# Editing a minibinder against an AB hydrolase-1 domain-containing protein

The target is an AB hydrolase-1 domain-containing protein from Actinomycetes.

Target sequence: MGRWPDLPSPRYLDLGGRRLAYRDFGTGKPVLALHGLFSEGRAFARLAAALPGRRVIAPDQRGHGSSDPAPPYTREGFLSDLVALLDHLGLDRLPVVGHSLGGANAYQLAARRPERVSALVVADVGAVIEADLSFARAWPERAPSREQFLDALGFLGPYLVDGVREHADGWGLACRVEDALAAQDRLNGDHWADWLAVSCPTLLIAGSDSFVLAADHAAEMAAKAPRATLTVLTGGHFVYDDDEAGFAAAVRSFLDATGF

Starting binder sequence: MEEEDEDLSDEEFREKFEKEFEVFYNSVKQLSELYGEEPPESIEELLKMVMAAFEGEGSEAFVRILRNLKPERMERIRRLLRRYLRMRR

In silico complex, binder last:
Amino acid sequence: MGRWPDLPSPRYLDLGGRRLAYRDFGTGKPVLALHGLFSEGRAFARLAAALPGRRVIAPDQRGHGSSDPAPPYTREGFLSDLVALLDHLGLDRLPVVGHSLGGANAYQLAARRPERVSALVVADVGAVIEADLSFARAWPERAPSREQFLDALGFLGPYLVDGVREHADGWGLACRVEDALAAQDRLNGDHWADWLAVSCPTLLIAGSDSFVLAADHAAEMAAKAPRATLTVLTGGHFVYDDDEAGFAAAVRSFLDATGF
Amino acid sequence: MEEEDEDLSDEEFREKFEKEFEVFYNSVKQLSELYGEEPPESIEELLKMVMAAFEGEGSEAFVRILRNLKPERMERIRRLLRRYLRMRR
């Protein structure tokens, strides 16, 4: 499938000598969109196109895409970058949509800064997170062609097309694998306290065949959270890709119902 | 709609089959690790497991692993395997 002919150019925020990139899609009511590990903000271009009347702001989170590395990739660091971005844009309170790593960032932001998040969509990540992605160390840093690089990523290749770039020395991710693994290591753990502290309307979206969010855990998360509902879509972890139309419709209906 | 595989010589087909199944094998190994399952020990074992899955006889764990692959990749694997089986005696 072709790329967006009018993909907005990245914009930048300076965080004390460190650059944070973001893309600003469309116009209207603002929504913050947070990508998963190994990806970048442009992965939300298709969702943005499916949300007419909404402005989708999609940062490249620290260490990804056009944003600078920022070790040690603490939970607090990810959240402070988001707050700084919202302050820079003059945005007080808005809906947040997040996938995987971005989903956890979204519900942690909603829990710890409820005055900034008016509605929450969490796509395919649990309140308890345990993932060992060490197989990524076997990936080449670069390959001579895009196809060769995507093949080397195995099953993730087709899902990470928007996170792969041509560098001066070949095709590769727009992140360092060791930085991403460090971020995942700090993400692994029990986050029930954050999930249950979310006070805004919340939509949890799970893939029926997800290797990340088990069906019974998704059901438990929705049952225990006072303002959460669960939608299950056919597909795996990459729900926005596996059922693009279903994902967009669920997000649109939820956001419209909240009035934000 | 992609029937170009049928136009390949036997030698060209074998090369394509080997390339695609190497990527497929790597993909299955990654997903097996993510699920805490033992990966197939070889491409030969993988072929047996896939044939069983396509006939409705695959393990629940393996079928779930396959569902995490892009439908386009699974359709290509199915087409390649179909020709591969026709070439056997």
């Amino acid at each position: 499938m072709g790329r967006w002919p009018d993909l907005p150019s990245p914009r930048y925020l300076d965080l004390g000598g460190r650059r944070l990139a973001y893309r600003d899609f469309g116009t209207g009511k603002p929504v913050l969109a947070l990508h998963g590990l190994f990806s970048e903000g442009r992965a939300f271009a298709r969702l943005a196109a499916a949300l007419p009347g909404r402005r989708v702001i999609a940062p490249d989170q620290r260490g990804h895409g056009s944003s600078d590395p920022a070790p040690p990739y603490t939970r607090e660091g990810f959240l402070s970058d988001l707050v700084a971005l919202l302050d820079h844009l003059g945005l007080d309170r808005l809906p947040v949509v997040g996938h995987s790593l971005g989903g956890a960032n979204a519900y942690q932001l909603a829990a710890r800064r409820p005055e900034r998040v008016s509605a929450l969509v969490v796509a395919d990540v649990g309140a308890v997170i345990e993932a060992d992605l060490s197989f990524a160390r076997a990936w080449p840093e670069r390959a001579p062609s895009r196809e060769q690089f995507l093949d080397a990523l195995g099953f993730l290749g087709p899902y990470l097309v928007d996170g792969v770039r041509e560098h001066a020395d070949g095709w590769g991710l727009a992140c360092r694998v060791e930085d991403a693994l460090a971020a995942q290591d700090r993400l692994n753990g029990d986050h029930w306290a954050d999930w249950l502290a979310v006070s805004c309307p919340t939509l949890l979206i799970a893939g029926s065949d997800s290797f990340v969010l088990a069906a019974d855990h998704a059901a438990e998360m929705a049952a225990k959270a006072p303002r959460a509902t669960l939608t299950v879509l056919t597909g795996g972890h990459f729900v926005y890709d596996d059922d693009e139309a279903g994902f967009a419709a669920a997000v649109r209906s939820f956001l419209d119902a909240t009035g934000f | 709609m992609e029937e170009e595989d049928e136009d390949l010589s036997d030698e060209e087909f074998r090369e394509k089959f080997e390339k695609e199944f190497e990527v497929f094998y790597n993909s299955v190994k990654q997903l097996s690790e993510l699920y805490g399952e033992e990966p197939p020990e070889s491409i030969e074992e993988l072929l047996k497991m896939v044939m069983a899955a396509f006939e409705g006889e695959g393990s629940e764990a393996f079928v779930r692993i396959l569902r995490n692959l892009k439908p386009e990749r699974m359709e290509r694997i199915r087409r390649l395997l179909r020709r591969y089986l026709r070439m056997r005696r």

All structures and outcomes here are computed predictions, not measurements.

## Helix 2 and the target's phenylalanines

Does editing the binder's Val23 to His reduce binding to the target?

Prediction: Yes, it reduces it. Both side chains rest against target Asp151 from helix 2, but with histidine, binder Lys19 loses its salt bridge to that aspartate and binder Ser27 loses contact with target Gly154. The larger ring may disturb its neighbours. The starting design remains the template, the best design so far, on which each variant is built.

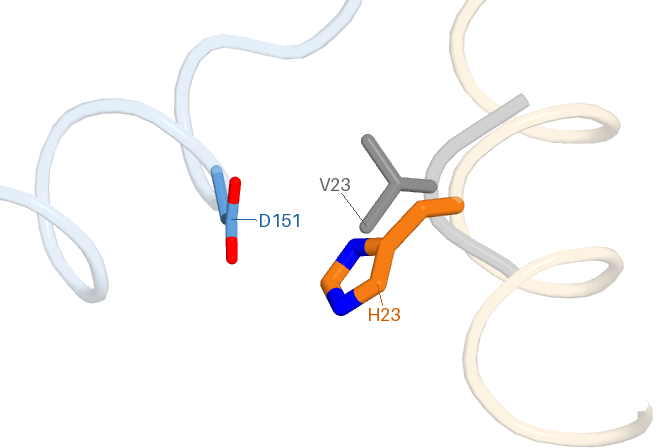
Val23 to His beside target Asp151, with the old side chain gray, the new one orange and the target blue. These views use one predicted model apiece and draw its polar contacts as dashes; only those that persist from model to model count as bonds in the text.

Is Leu34 to Tyr a gain-of-affinity edit?

Prediction: No, it reduces affinity. In helix 2, Leu34 nestles among target Phe135, Phe155 and Phe211. Tyrosine keeps Phe135 and reaches target Leu133, but leaves the other rings. Although new packing appears elsewhere, binder Ser27 and Gln30 lose hydrogen bonding to the target backbone, suggesting that tyrosine fits this patch awkwardly. The template keeps Leu34.

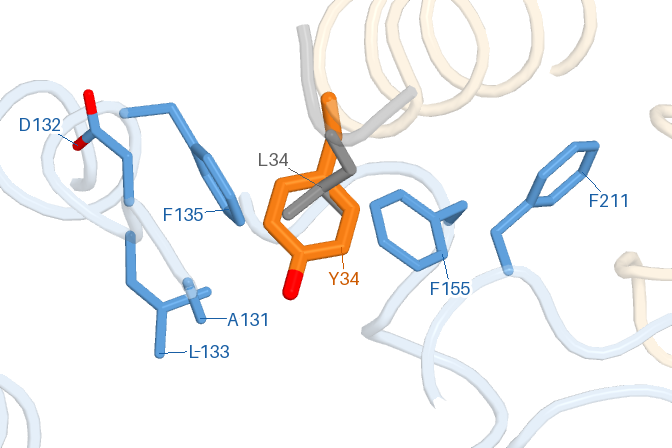
Leu34 to Tyr, with target Leu133, Phe135, Phe155 and Phe211.

Is binding worse or better with Leu34 to Gly and Arg64 to Asn?

Prediction: Far worse. In the template, Arg64 of helix 4 lies against target Asp209 and hydrogen-bonds to the backbone of target Ser210. The variant cannot be placed reliably, so its contacts are unknown. Glycine removes the side chain that meets the phenylalanines and tends to loosen helices, but either edit could contribute. Neither is kept.

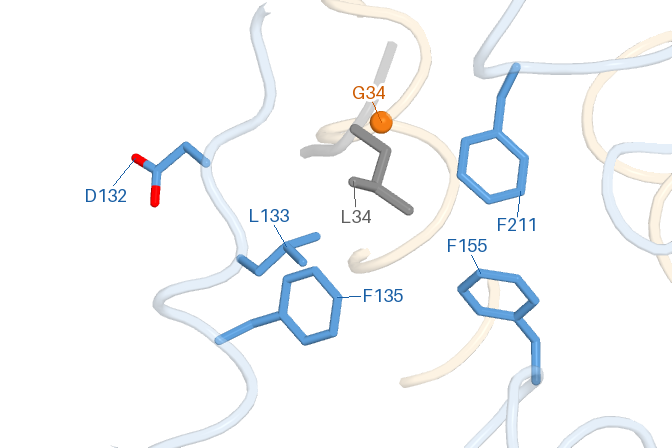
Leu34 to Gly, with target Phe135, Phe155 and Phe211.

Weaker or stronger: the binder with Leu31 to Met and Leu34 to Lys?

Prediction: Much weaker. Leu31 sits a helical turn from Leu34 and shares target Phe155 and Phe211 with it. No dependable bound structure emerges after the edits. Burying a charged lysine among aromatic rings is probably costly, though methionine's share cannot be separated. The template retains both leucines.

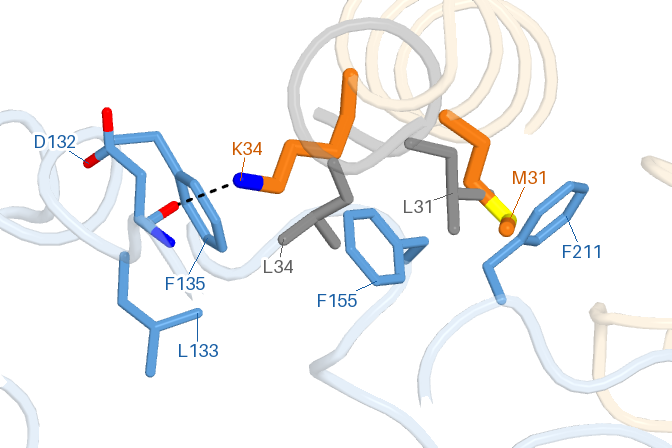
Leu31 to Met and Leu34 to Lys, with target Phe135, Phe155 and Phe211.

## Helix 4 and the adjoining loop

Are Arg64 to Gln and Arg67 to His expected to increase the binder's affinity?

Prediction: No; a large decrease is expected. Both helix 4 positions still touch target Asp209. However, Gln64 lacks the hydrogen bond to target Ser210, and His67 offers Asp209 a hydrogen bond where arginine forms a salt bridge. Less positive charge beside this aspartate is a plausible cause. The template is unchanged.

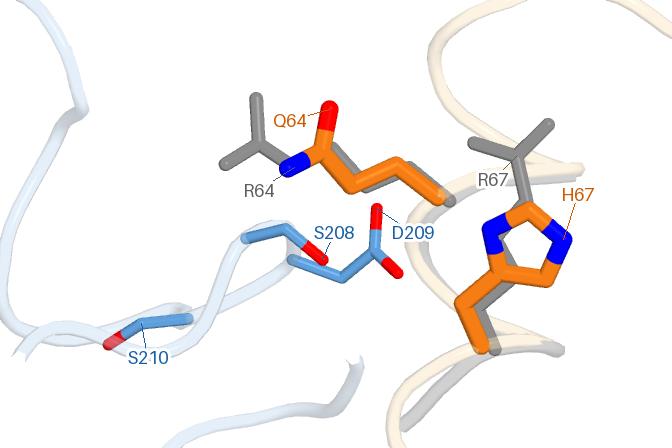
Arg64 to Gln and Arg67 to His, with target Ser208, Asp209 and Ser210.

Does Leu69 to Ala render the binder less effective at binding the target?

Prediction: Yes, far less effective. Leu69, in the loop after helix 4, leans on target Phe155, whereas alanine only grazes target Tyr159. Binder Gln30 also loses its hydrogen bonds to the target backbone, and binder Lys19 its salt bridge. These distant losses suggest that bulk at position 69 supports the wider interface. Alanine is not carried forward.

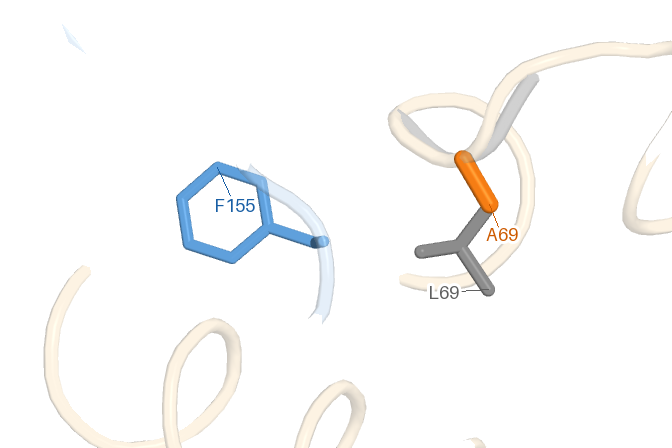
Leu69 to Ala, with target Phe155.

Do Arg64 to Glu and Lys70 to Arg reduce binding to the target?

Prediction: Yes, they reduce it greatly. The template's loop residue Lys70 lies along target Pro158 and Tyr159 and forms a salt bridge with target Asp241. The variant's placement is too uncertain to read. Glu64 might repel target Asp209, and Arg70 might fit poorly despite keeping the charge. Both edits are dropped.

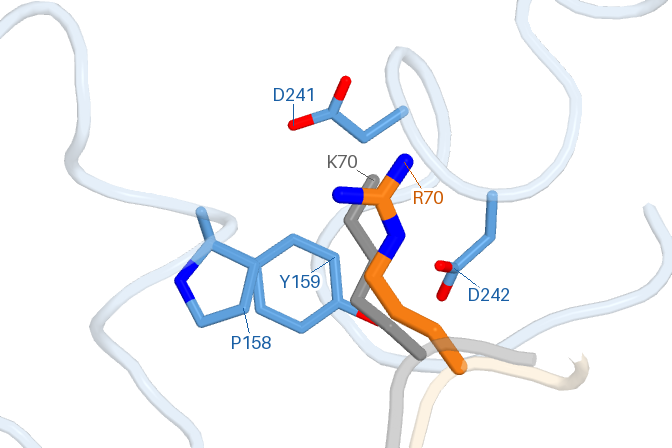
Lys70 to Arg, with target Pro158, Tyr159, Asp241 and Asp242.

Do Tyr35 to Met and Lys70 to Tyr bring a gain of affinity?

Prediction: No, affinity is about the same. In helix 2, Met35 keeps the contact with target Phe211 but lacks tyrosine's hydrogen bond to the target Asp209 backbone. Tyr70 gives up the salt bridge, yet touches target Pro158, Tyr159 and Asp241, and its backbone hydrogen-bonds to Tyr159. Binder Asn68 gains contact with Phe211, while binder Leu69 leaves target Phe155. Gains may offset losses, and the template stands.

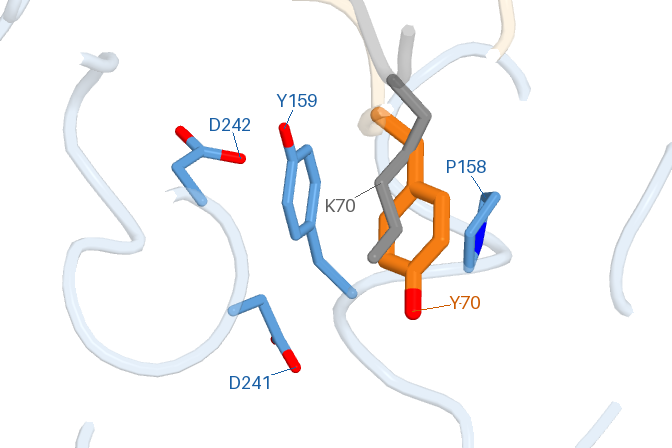
Lys70 to Tyr, with target Pro158, Tyr159, Asp241 and Asp242.

## Around target Phe135 and Phe155

Is binding worse or better with Gln30 to Phe?

Prediction: Far worse. From helix 2, Gln30 fits against target Phe135 and Phe155 while hydrogen-bonding to the backbone of target Leu153 and Phe155. The variant has no trustworthy binding position. A phenyl ring cannot make those bonds, which suggests that this site needs a polar group despite its aromatic surroundings. Gln30 stays.

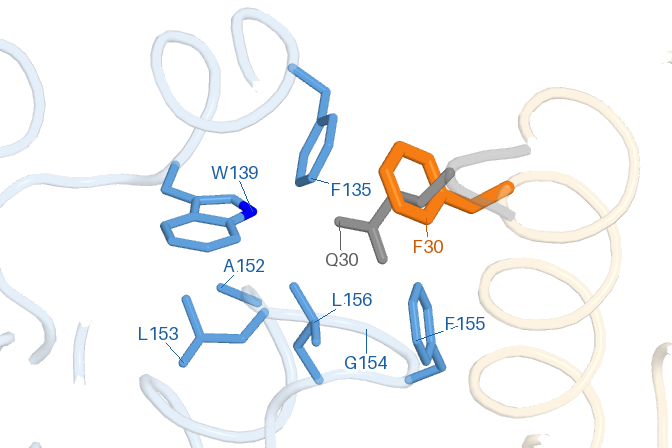
Gln30 to Phe, with target Phe135, Trp139, Leu153 and Phe155.

Weaker or stronger: the binder with Leu31 to Phe and Glu33 to Asp?

Prediction: Much weaker. In the template, Leu31 meets target Phe155 and Phe211, while Glu33, also in helix 2, just brushes target Phe135. The edited complex is too uncertain to show new contacts. Phenylalanine may crowd the patch, and aspartate suits helices less well than glutamate. Neither edit is tested alone, and neither is kept.

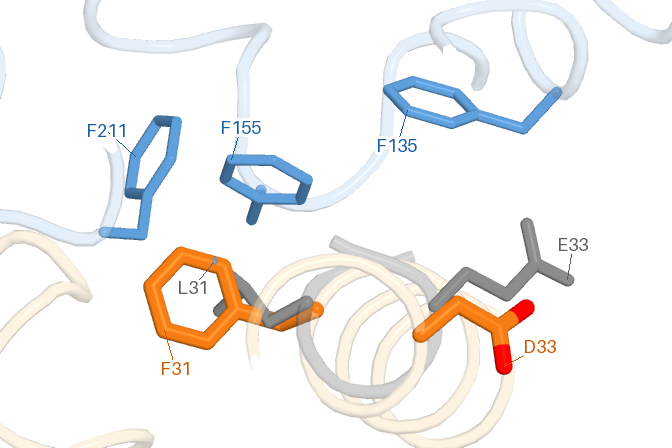
Leu31 to Phe and Glu33 to Asp, with target Phe135, Phe155 and Phe211.

Is Glu33 to Gln expected to increase the binder's affinity?

Prediction: Yes, an increase is expected. Where glutamate only skims target Phe135, glutamine hydrogen-bonds to target Asp132, including its backbone, and to target Ser134. The neutral amide can donate hydrogen bonds and probably relieves repulsion from the aspartate. The gain comes even though binder Arg64 loses its bond to target Ser210. Gln33 joins the template.

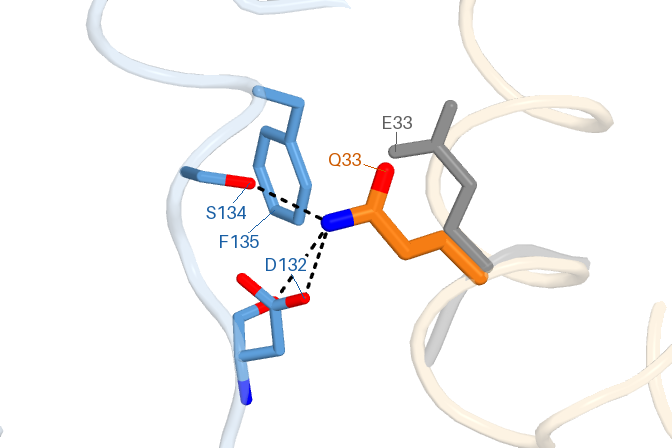
Glu33 to Gln, with target Asp132, Ser134 and Phe135.

Do Gln33 to Ala and Val63 to Leu render the binder less effective at binding?

Prediction: No; about equally effective. Alanine gives up the hydrogen bonds to target Asp132 and Ser134, and position 63 in helix 4 has no lasting target contact with either side chain. Removing the negative charge at position 33 may therefore matter more than adding those bonds, although Leu63 could be compensating. The template keeps Gln33 and Val63.

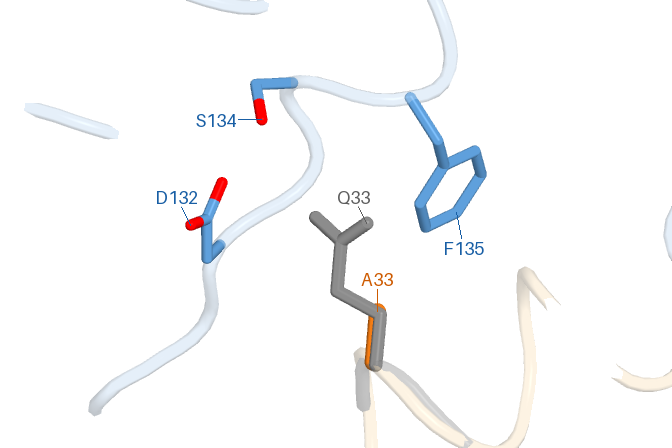
Gln33 to Ala, with target Asp132, Ser134 and Phe135.

Do Met1 to Ser and Leu69 to Ile reduce binding to the target?

Prediction: No, they increase it. The binder's first residue makes no consistent target contact before or after, and Ile69 touches target Phe155 more lightly than leucine does. The contacts do not explain the gain, and neither edit can take sole credit. Isoleucine does preserve the bulk in the loop that alanine lacks. Both edits enter the template.

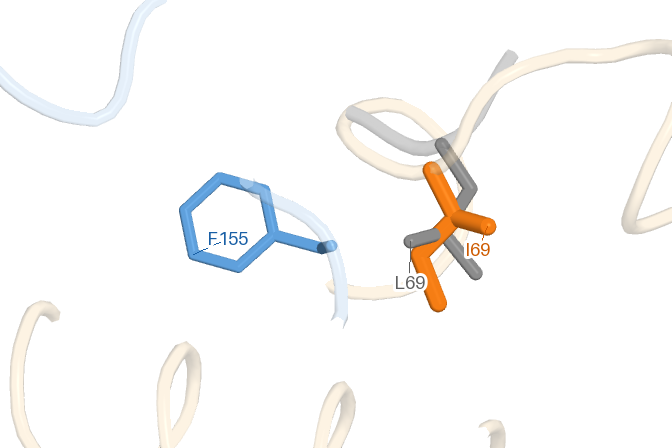
Leu69 to Ile, with target Phe155.

## The binding face around target Phe211

Do Gln30 to Tyr and Lys70 to Arg bring a gain of affinity?

Prediction: No, they reduce affinity sharply. The binder shifts on the target. Tyr30 still meets target Phe155, but loses target Phe135 and the backbone hydrogen bonds, while Arg70 holds none of lysine's contacts. This fits the idea that an aromatic ring cannot replace Gln30, though arginine may also contribute. The template is unchanged.

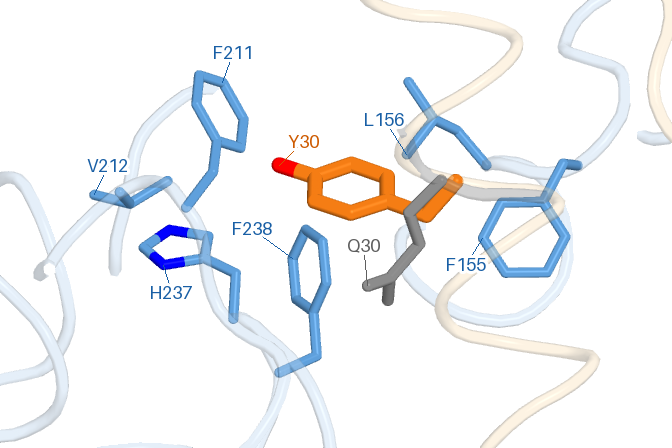
Gln30 to Tyr, with the old binder laid onto the new pose, near target Phe155, Leu156, Phe211 and His237.

Is binding worse or better with Ser27 to Tyr and Asn68 to Glu?

Prediction: Far worse. Both original residues hydrogen-bond to the target backbone, Ser27 from helix 2 to Phe155 and Asn68 from helix 4 to Asp209. No reliable arrangement is found for the variant. Tyrosine may be too large for so close an approach, and glutamate may repel Asp209. Neither is carried forward.

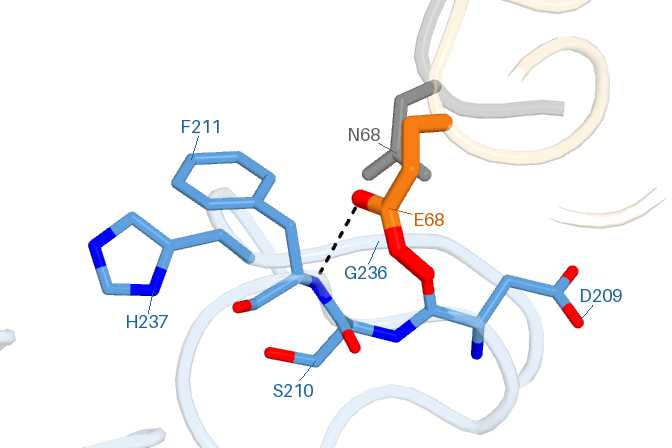
Asn68 to Glu, with target Asp209, Ser210 and Phe211.

Weaker or stronger: the binder with Leu34 to Asp?

Prediction: Much weaker. Leucine's seat among target Phe135, Phe155 and Phe211 gives way to a complex that cannot be modelled with confidence. A short, charged side chain is probably a poor match for these nonpolar rings, and here the loss traces to position 34 alone. Leu34 stays.

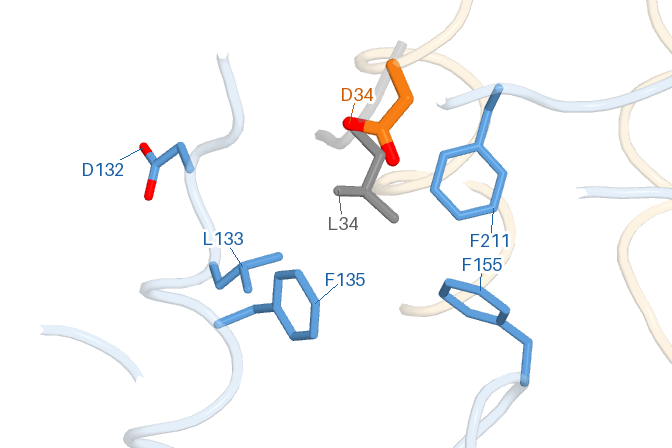
Leu34 to Asp, with target Phe135, Phe155 and Phe211.

## The whole interface

The best design carries Met1 to Ser, Glu33 to Gln and Leu69 to Ile, and is predicted to bind far better than the start.

Final binder sequence: SEEEDEDLSDEEFREKFEKEFEVFYNSVKQLSQLYGEEPPESIEELLKMVMAAFEGEGSEAFVRILRNIKPERMERIRRLLRRYLRMRR

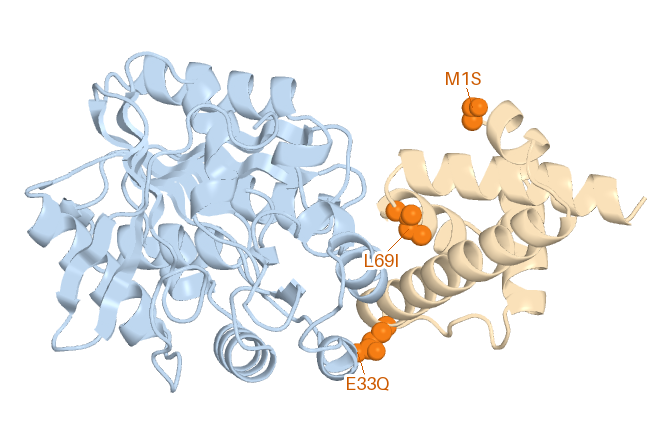
The final complex, with the target pale blue, the binder pale orange and the side chains that differ from the start as orange spheres.

The predictions favor leucines at binder positions 31 and 34 against the target's Phe135, Phe155 and Phe211 patch, flanked by compact polar residues, Ser27 and Gln30, that bond to the target backbone. At binder position 33, near target Asp132, they favor a neutral side chain. At position 69 they favor aliphatic bulk, with isoleucine in the best design.

Around this core, the modelled binder meets target Asp209 with Tyr35, Arg67 and Asn68, target Asp151 with Val23 and Arg73, and target Asp241 with Lys70. There is some latitude, since Met35 and Tyr70 are tolerated together.

The predictions disfavor His23, Phe30, Ala69, and tyrosine or aspartate at binder position 34. With less certainty, because the edits come in pairs, they also argue against aromatic rings at positions 27 and 31, arginine at 70, and removing positive charge or adding negative charge near target Asp209.